Client: My target is the endoribonuclease YbeY from Bacillus anthracis. The site spans several strands, a helix and methionine-rich loops.

Target: MSLLIDFIDETEEVKEEYVNLIREILGKAAQMEKIEDGAELSVTFVDNERIREINRDYRDKDQPTDVISFAMEEMGEGEMEIVGVEMPRMLGDLIISIPRAKEQAEEYGHSFDRELGFLALHGFLHLLGYDHMTEEDEKEMFGRQKEILEAFGLGR

Starting minibinder: DKDEKKIIIYAIFLYFLQKFKKIVNDAKKALKGGSIEDILKDSLFQDRVSILLKTFIRRLLAV

Predicted complex (target, then binder):
Amino acid sequence: MSLLIDFIDETEEVKEEYVNLIREILGKAAQMEKIEDGAELSVTFVDNERIREINRDYRDKDQPTDVISFAMEEMGEGEMEIVGVEMPRMLGDLIISIPRAKEQAEEYGHSFDRELGFLALHGFLHLLGYDHMTEEDEKEMFGRQKEILEAFGLGR
Amino acid sequence: DKDEKKIIIYAIFLYFLQKFKKIVNDAKKALKGGSIEDILKDSLFQDRVSILLKTFIRRLLAV
């Protein structure tokens, strides 16, 4: 039931209450997705310049964005075949732009904590393999996001 | 017992190597044929390796 989340705040602006909110939202998401105890991920908070550099270098898109996810479980099937030994999962890394989250909260008329929670949740589901490859996958992913946000009073 | 611990340790090493390989490959692709020095200087690579090493050490100490 518990995630191990490494938080790195390069902005030095993210208050503990927001870190705790993300912990709670992602913990609930992990429970609903039946993720085994001890799964790990990292969340790094950055400014727009930093996320633009990462987006340019790793995604070939020289522009700011709101969240980038680096899934660790793709193409690693061989390491999960060790019989008789349970290995906690390393899900990957999330990079979130704090200035972009603030801009989007204002643009959409949402609180900052709602926007931040949404970005973290969105990135987390991508680490688990939800994506936009099919209409069924997209619908399932958005349905999961809505369900979890509503549980925290952050739905529409 | 010692034999069970050895198996667990081997599994931890294998898992670490597989994840490290992925991190290296991601950086190599992102830098489009950059040198080893270019990869080592990449800040995202450094961060991801640091997190992976933290996990590796934590799991070894738990054995």

Consultant: None of these binders has been made or tested, so structures and outcomes alike are predictions.

Client: Binder Y15 touches target M87 and M90 and hydrogen-bonds to their loop, R59 pairs with target E40, and K32 has no steady partner. Is this a worse binder after Y15Q, K32N and R59M?

Consultant: Yes, it is predicted to bind worse. Q15 shifts toward target M80 and I82, and M59 loses the salt bridge. Either change could weaken the anchoring.

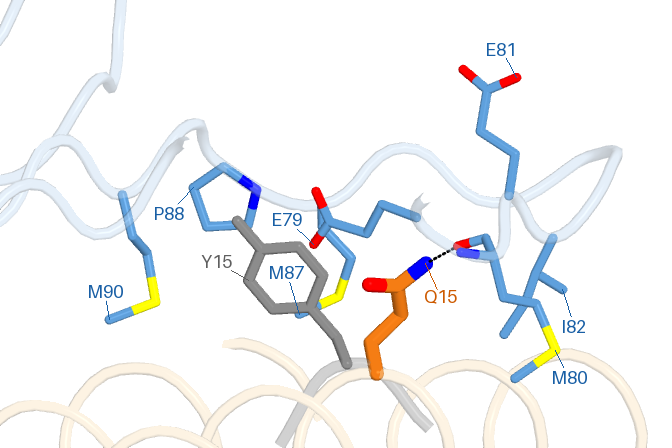
Y15Q near target M80, M87 and M90, with the old side chain gray, the new orange and the target blue. Throughout, dashed lines are the polar contacts of just the one model drawn; the discussion ignores those that don't recur across predictions.

Client: Binder S43 hydrogen-bonds to target R50, while K29 and V49 lack contacts. Does the K29E, S43P, V49A, R59Y variant show enhanced affinity?

Consultant: No, predicted affinity is comparable. P43 rests against target R50 and Y59 against target P88, perhaps offsetting the lost polar bonds.

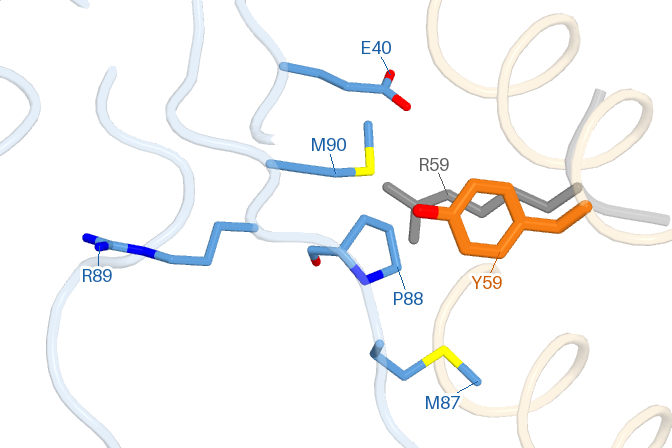
R59Y near target E40 and P88.

Client: Binder T55 touches target E40 and M90. Suppose Y15F, S43P, T55Q and R59Y were introduced?

Consultant: Probably little change in modelled binding. Q55 keeps both partners. F15 loses tyrosine's hydrogen bonds but lies broadly against the loop, which may compensate.

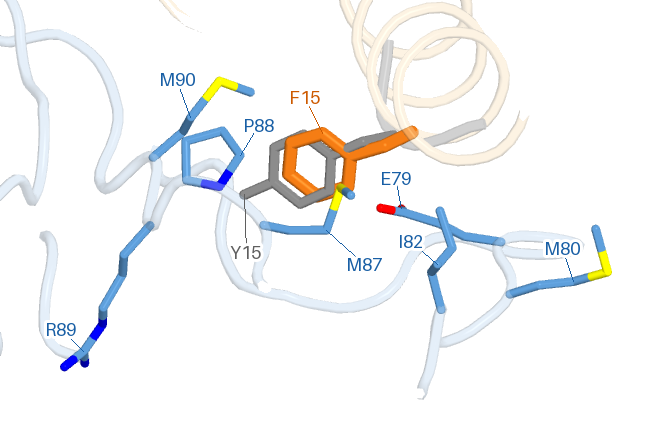
Y15F near target I82, M87, P88 and M90.

Client: What does R59H alone, beside target E40 and P88, do to affinity?

Consultant: It raises predicted affinity slightly, giving a new running best. H59 still touches target P88 and trades the E40 salt bridge for a hydrogen bond. A compact polar ring may fit this corner better.

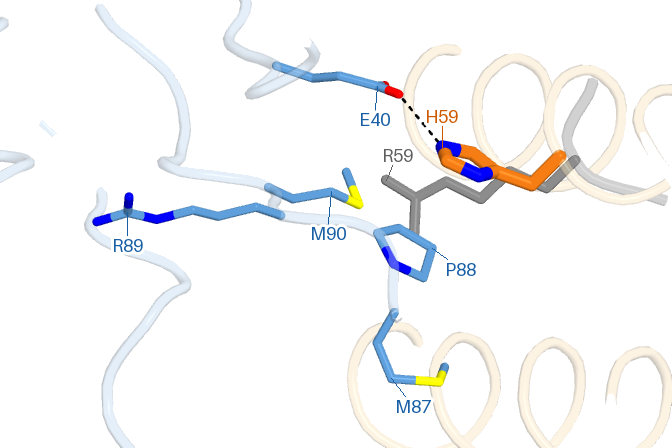
R59H near target E40 and P88.

Client: Binder I23 touches target M72, and D42 bonds to target R50 and Y58. Is binding worse after Y15M, I23V, D42N and H59Y?

Consultant: Yes, far worse in the prediction. M15 cannot make tyrosine's bonds to the loop backbone, and N42 loses a salt bridge. Since F15 is tolerated, losing the ring may matter more than losing the hydroxyl.

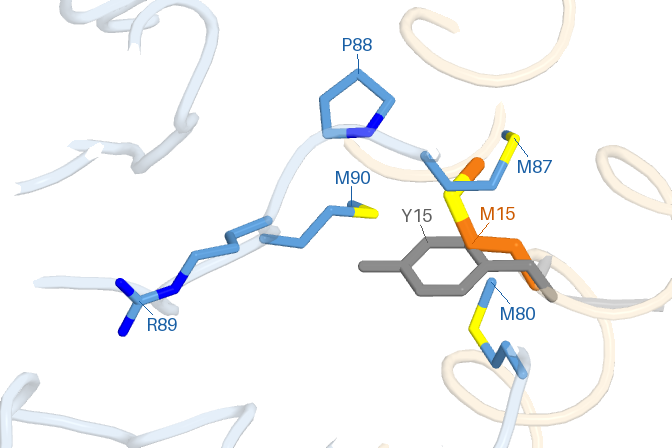
Y15M near target M80, M87 and M90.

Client: Binder I8 touches target V85, L44 sits among target I54, Y58 and F70, and K54 pairs with target D6. Do I8D, L44N, K54N and T55H enhance affinity?

Consultant: No, computed affinity is diminished. H55 keeps threonine's partners, but D8 only grazes the target and N54 loses the salt bridge. N44 puts an amide in a hydrophobic patch, probably at a cost despite a hydrogen bond to target Y58.

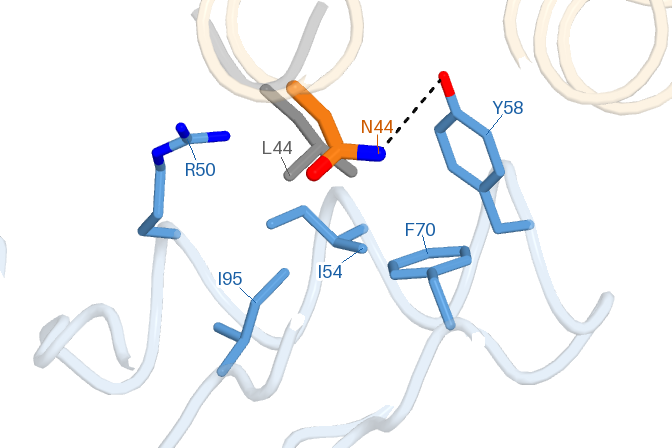
L44N near target I54, Y58 and F70.

Client: Binder I7 has no steady partner, and K22 lies against target M72. What would happen with I7W and K22L?

Consultant: Little change in binding is expected. W7 stays out of the interface and L22 only brushes target M72 and E74, so lysine seems dispensable here.

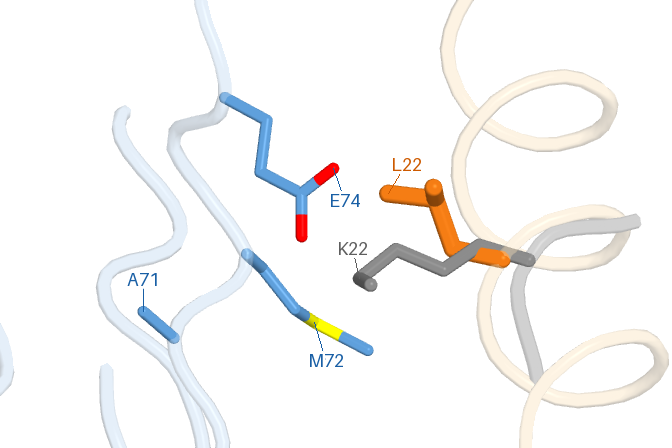
K22L near target M72 and E74.

Client: Binder K19 bonds to target M72 and E79, and S43 to target R50. What do K19F and S43P do to affinity?

Consultant: They raise it slightly in the model, and both carry forward. F19 nestles against target M72 and M90, and P43 against target R50. Aromatic rings suit methionines, which may outweigh the lost polar bonds, though neither change is isolated.

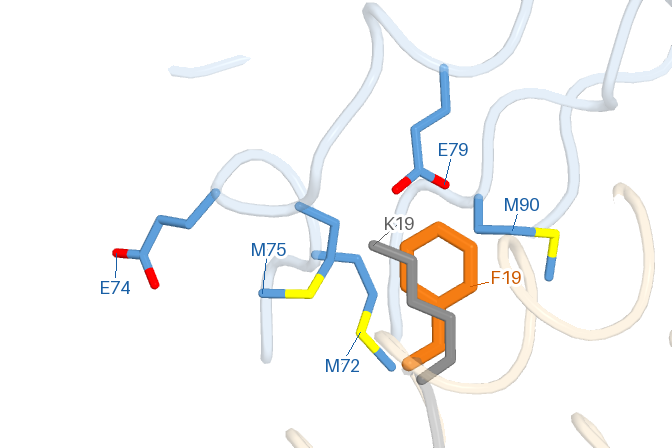
K19F near target M72, E79 and M90.

Client: Binder I8 still touches target V85. Is the I8K variant worse than the running best?

Consultant: No, predicted binding is about the same. K8 hardly reaches that valine, suggesting this edge contact contributes little.

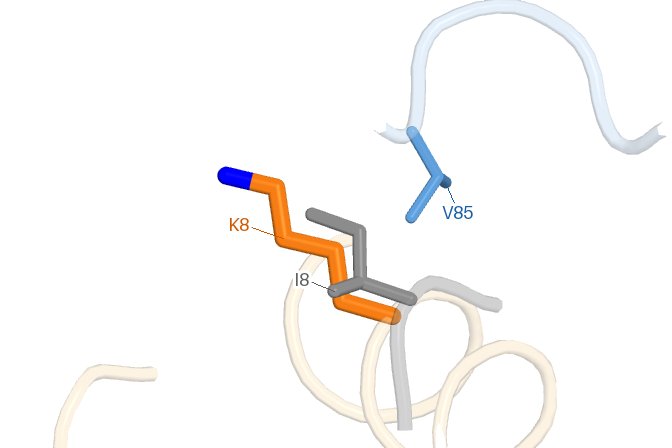
I8K near target V85.

Client: Binder D47 touches target I8 near the acidic E10, T55 meets target E40 and M90, and I7 and I9 lack partners. Do I7K, I9E, D47L and T55K enhance affinity?

Consultant: Yes, predicted affinity is enhanced, and all four stay. L47 meets target T44, K55 pairs with target D6 and E40, and K7 and E9 remain free. Less repulsion and better charge matching on these acidic strands are plausible reasons.

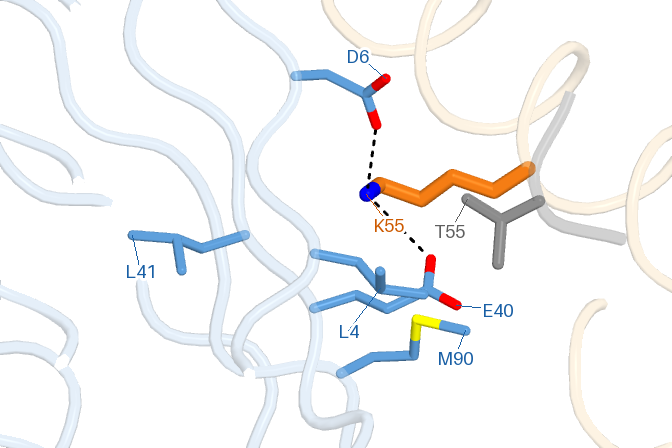
T55K near target D6 and E40.

Client: Binder D26 grazes target Y58 and F70, K55 holds those two acids, and H59 meets target E40 and P88. Suppose D26E, K55Q and H59R were introduced?

Consultant: Modelled binding would probably weaken. E26 approaches the like-charged target E74, Q55 loses both salt bridges, and R59 reverses an earlier gain despite pairing with target E40. Any could contribute.

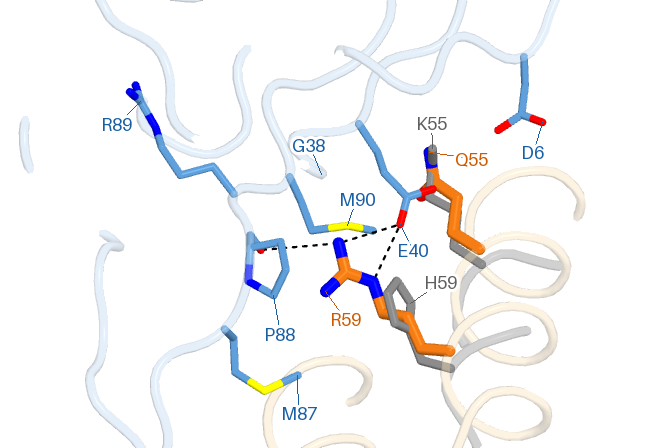
H59R and K55Q near target D6, E40 and P88.

Client: Binder K22 contacts target M72 and E74, and D42 bonds to target Y58 near D57. What do K22L and D42I do to affinity?

Consultant: Nothing meaningful; predicted affinity holds steady. L22 touches target M72 and E73, and I42 touches target Y58. Relief from repulsion may balance the lost polar bonds.

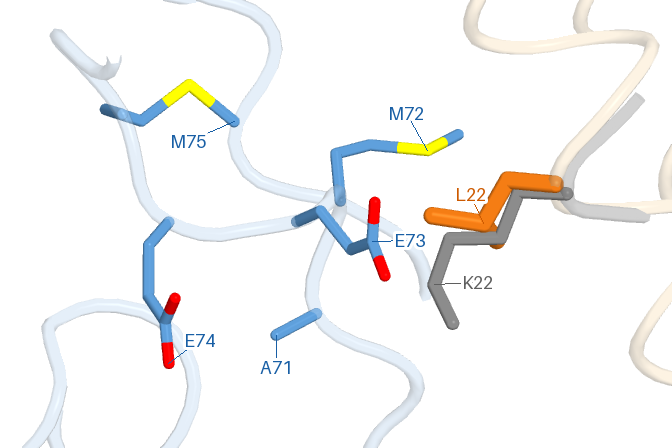
K22L near target M72, E73 and E74.

Client: Binder A30 touches target D57 and Y58, K7 is free, and K55 still bridges its acids. Is binding worse after K7L, A30V and K55V?

Consultant: Yes, it is predicted to be worse. V30 keeps only target Y58. V55 sets a nonpolar group against target E40, and binder R58 loses target D6, so poorer polar matching may be responsible.

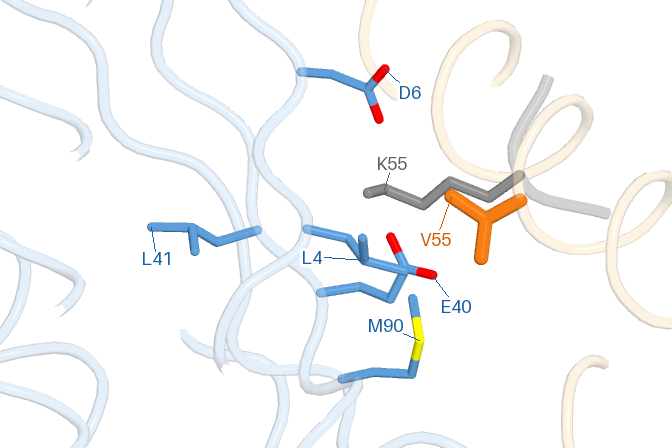
K55V near target D6, E40 and M90.

Client: Binder F56 has no steady contact, while D26 and K55 sit as before. Does the D26E, K55Q, F56M variant show enhanced affinity?

Consultant: Yes, enhanced in the prediction, making it the running best. E26 grazes target Y58 and F70, Q55 touches target M90, and M56 has no partner. These contacts don't explain the gain. The first two changes fare worse alongside H59R, so context seems important.

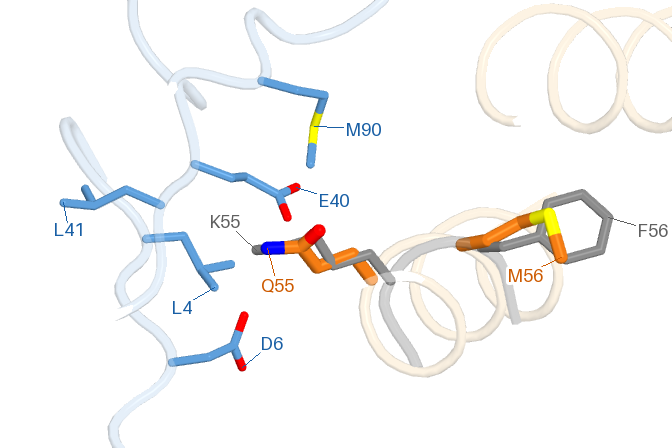
K55Q and F56M near target E40 and M90.

Client: Binder I36, in the second helix, makes no lasting contact. What would I36L do?

Consultant: Probably little to computed binding. L36 is chemically similar and also stays off the target.

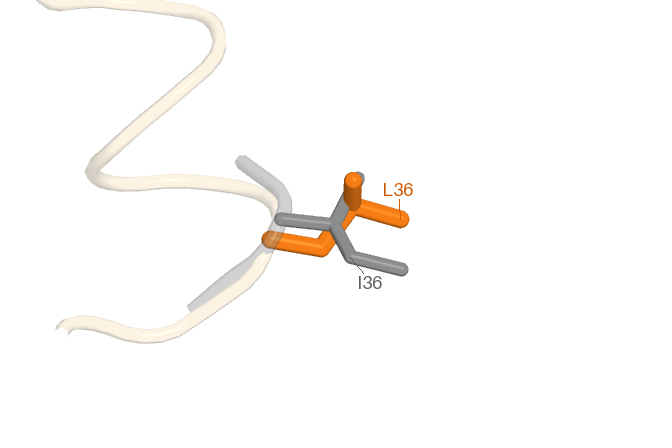
I36L, with no target residue close enough to draw.

Client: Binder F16 touches target M90, K32 pairs with target D60, R48 meets target F70 and D93, and Q18 is free. What do F16T, Q18I, K32Y and R48W do to affinity?

Consultant: They lower predicted affinity sharply. The binder's placement becomes too uncertain to read contacts. Removing two salt-bridging residues and an aromatic contact is a plausible cause.

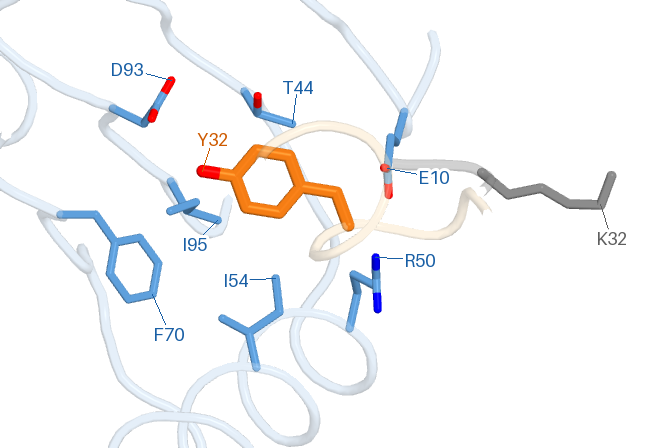
K32Y, with the old binder laid onto the new pose, near target R50, F70 and D93.

Client: Binder A11 touches target V85, and F19 spans target M72 and M90. Is binding worse after A11I and F19V?

Consultant: Yes, far worse in the model. I11 adds target I82, but V19 no longer reaches target M90. Valine may be too short, or isoleucine may crowd the loop.

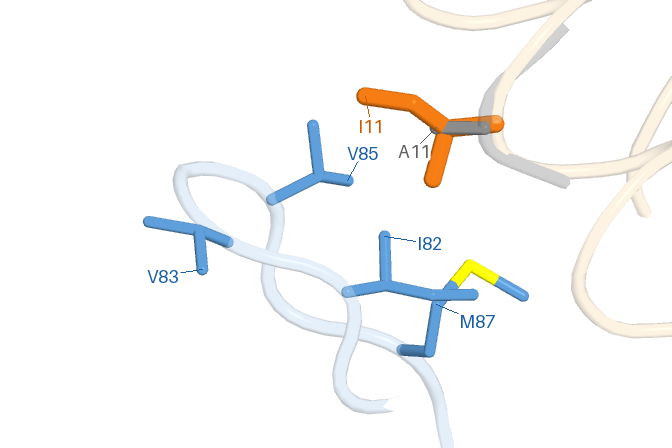
A11I near target I82 and V85.

Client: Binder K22 rests on target M72. Does K22F enhance affinity?

Consultant: No, predicted affinity is greatly diminished, and no reliable arrangement emerges. Leucine is tolerated in earlier variants, so the rigid, bulky ring is a likelier problem than lost charge.

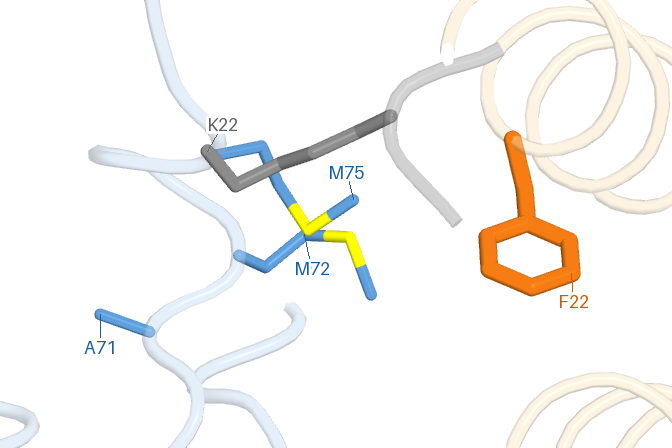
K22F near target A71, M72 and M75.

Client: Binder F13 and L53 lack contacts, and Q55 touches target M90. Suppose F13R, L53E and Q55K were introduced?

Consultant: Expect little change in binding. R13 and E53 stay free, while K55 regains target D6 and E40. Binder H59 loses its packing against target E40, perhaps offsetting that.

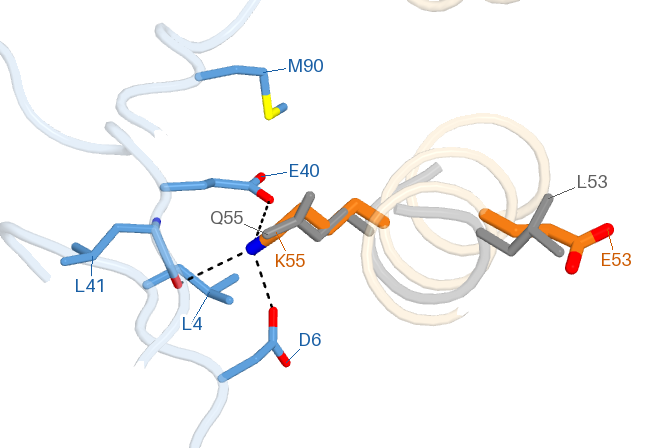
Q55K and L53E near target D6, E40 and L41.

Client: Which design is best overall?

Consultant: The one carrying I7K, I9E, K19F, D26E, S43P, D47L, T55Q, F56M and R59H. It is predicted to bind far better than the start, with a confidently modelled interface.

Its sequence: DKDEKKKIEYAIFLYFLQFFKKIVNEAKKALKGGSIEDILKDPLFQLRVSILLKQMIRHLLAV

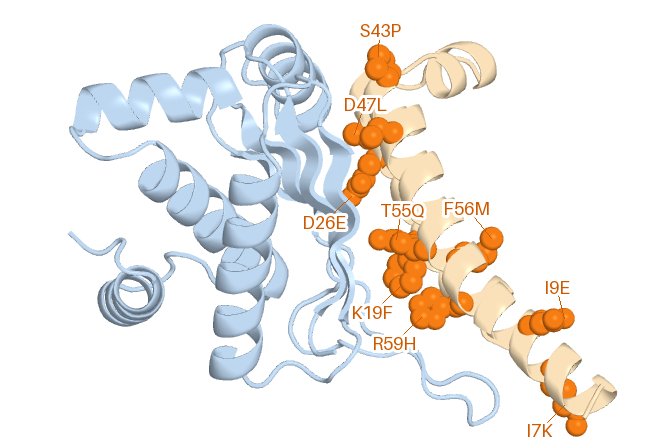
The final complex, with the target pale blue, the binder pale orange and changed side chains as orange spheres.

Client: What does this target want from a binder?

Consultant: The predictions favor aromatic residues at binder positions 15 and 19 against the target's methionines, and leucine at 44 against target I54, Y58 and F70. Along the strands, they favor uncharged binder L47, with R48, K54 and R58 meeting target acids and H59 beside target E40. Binder position 55 accepts glutamine or lysine, so extra salt bridges don't guarantee a gain.

They argue against phenylalanine at binder position 22 and, less certainly because those changes come in groups, against losing the rings at 15 and 19, making 44 polar, or stripping the charges from 32 and 48.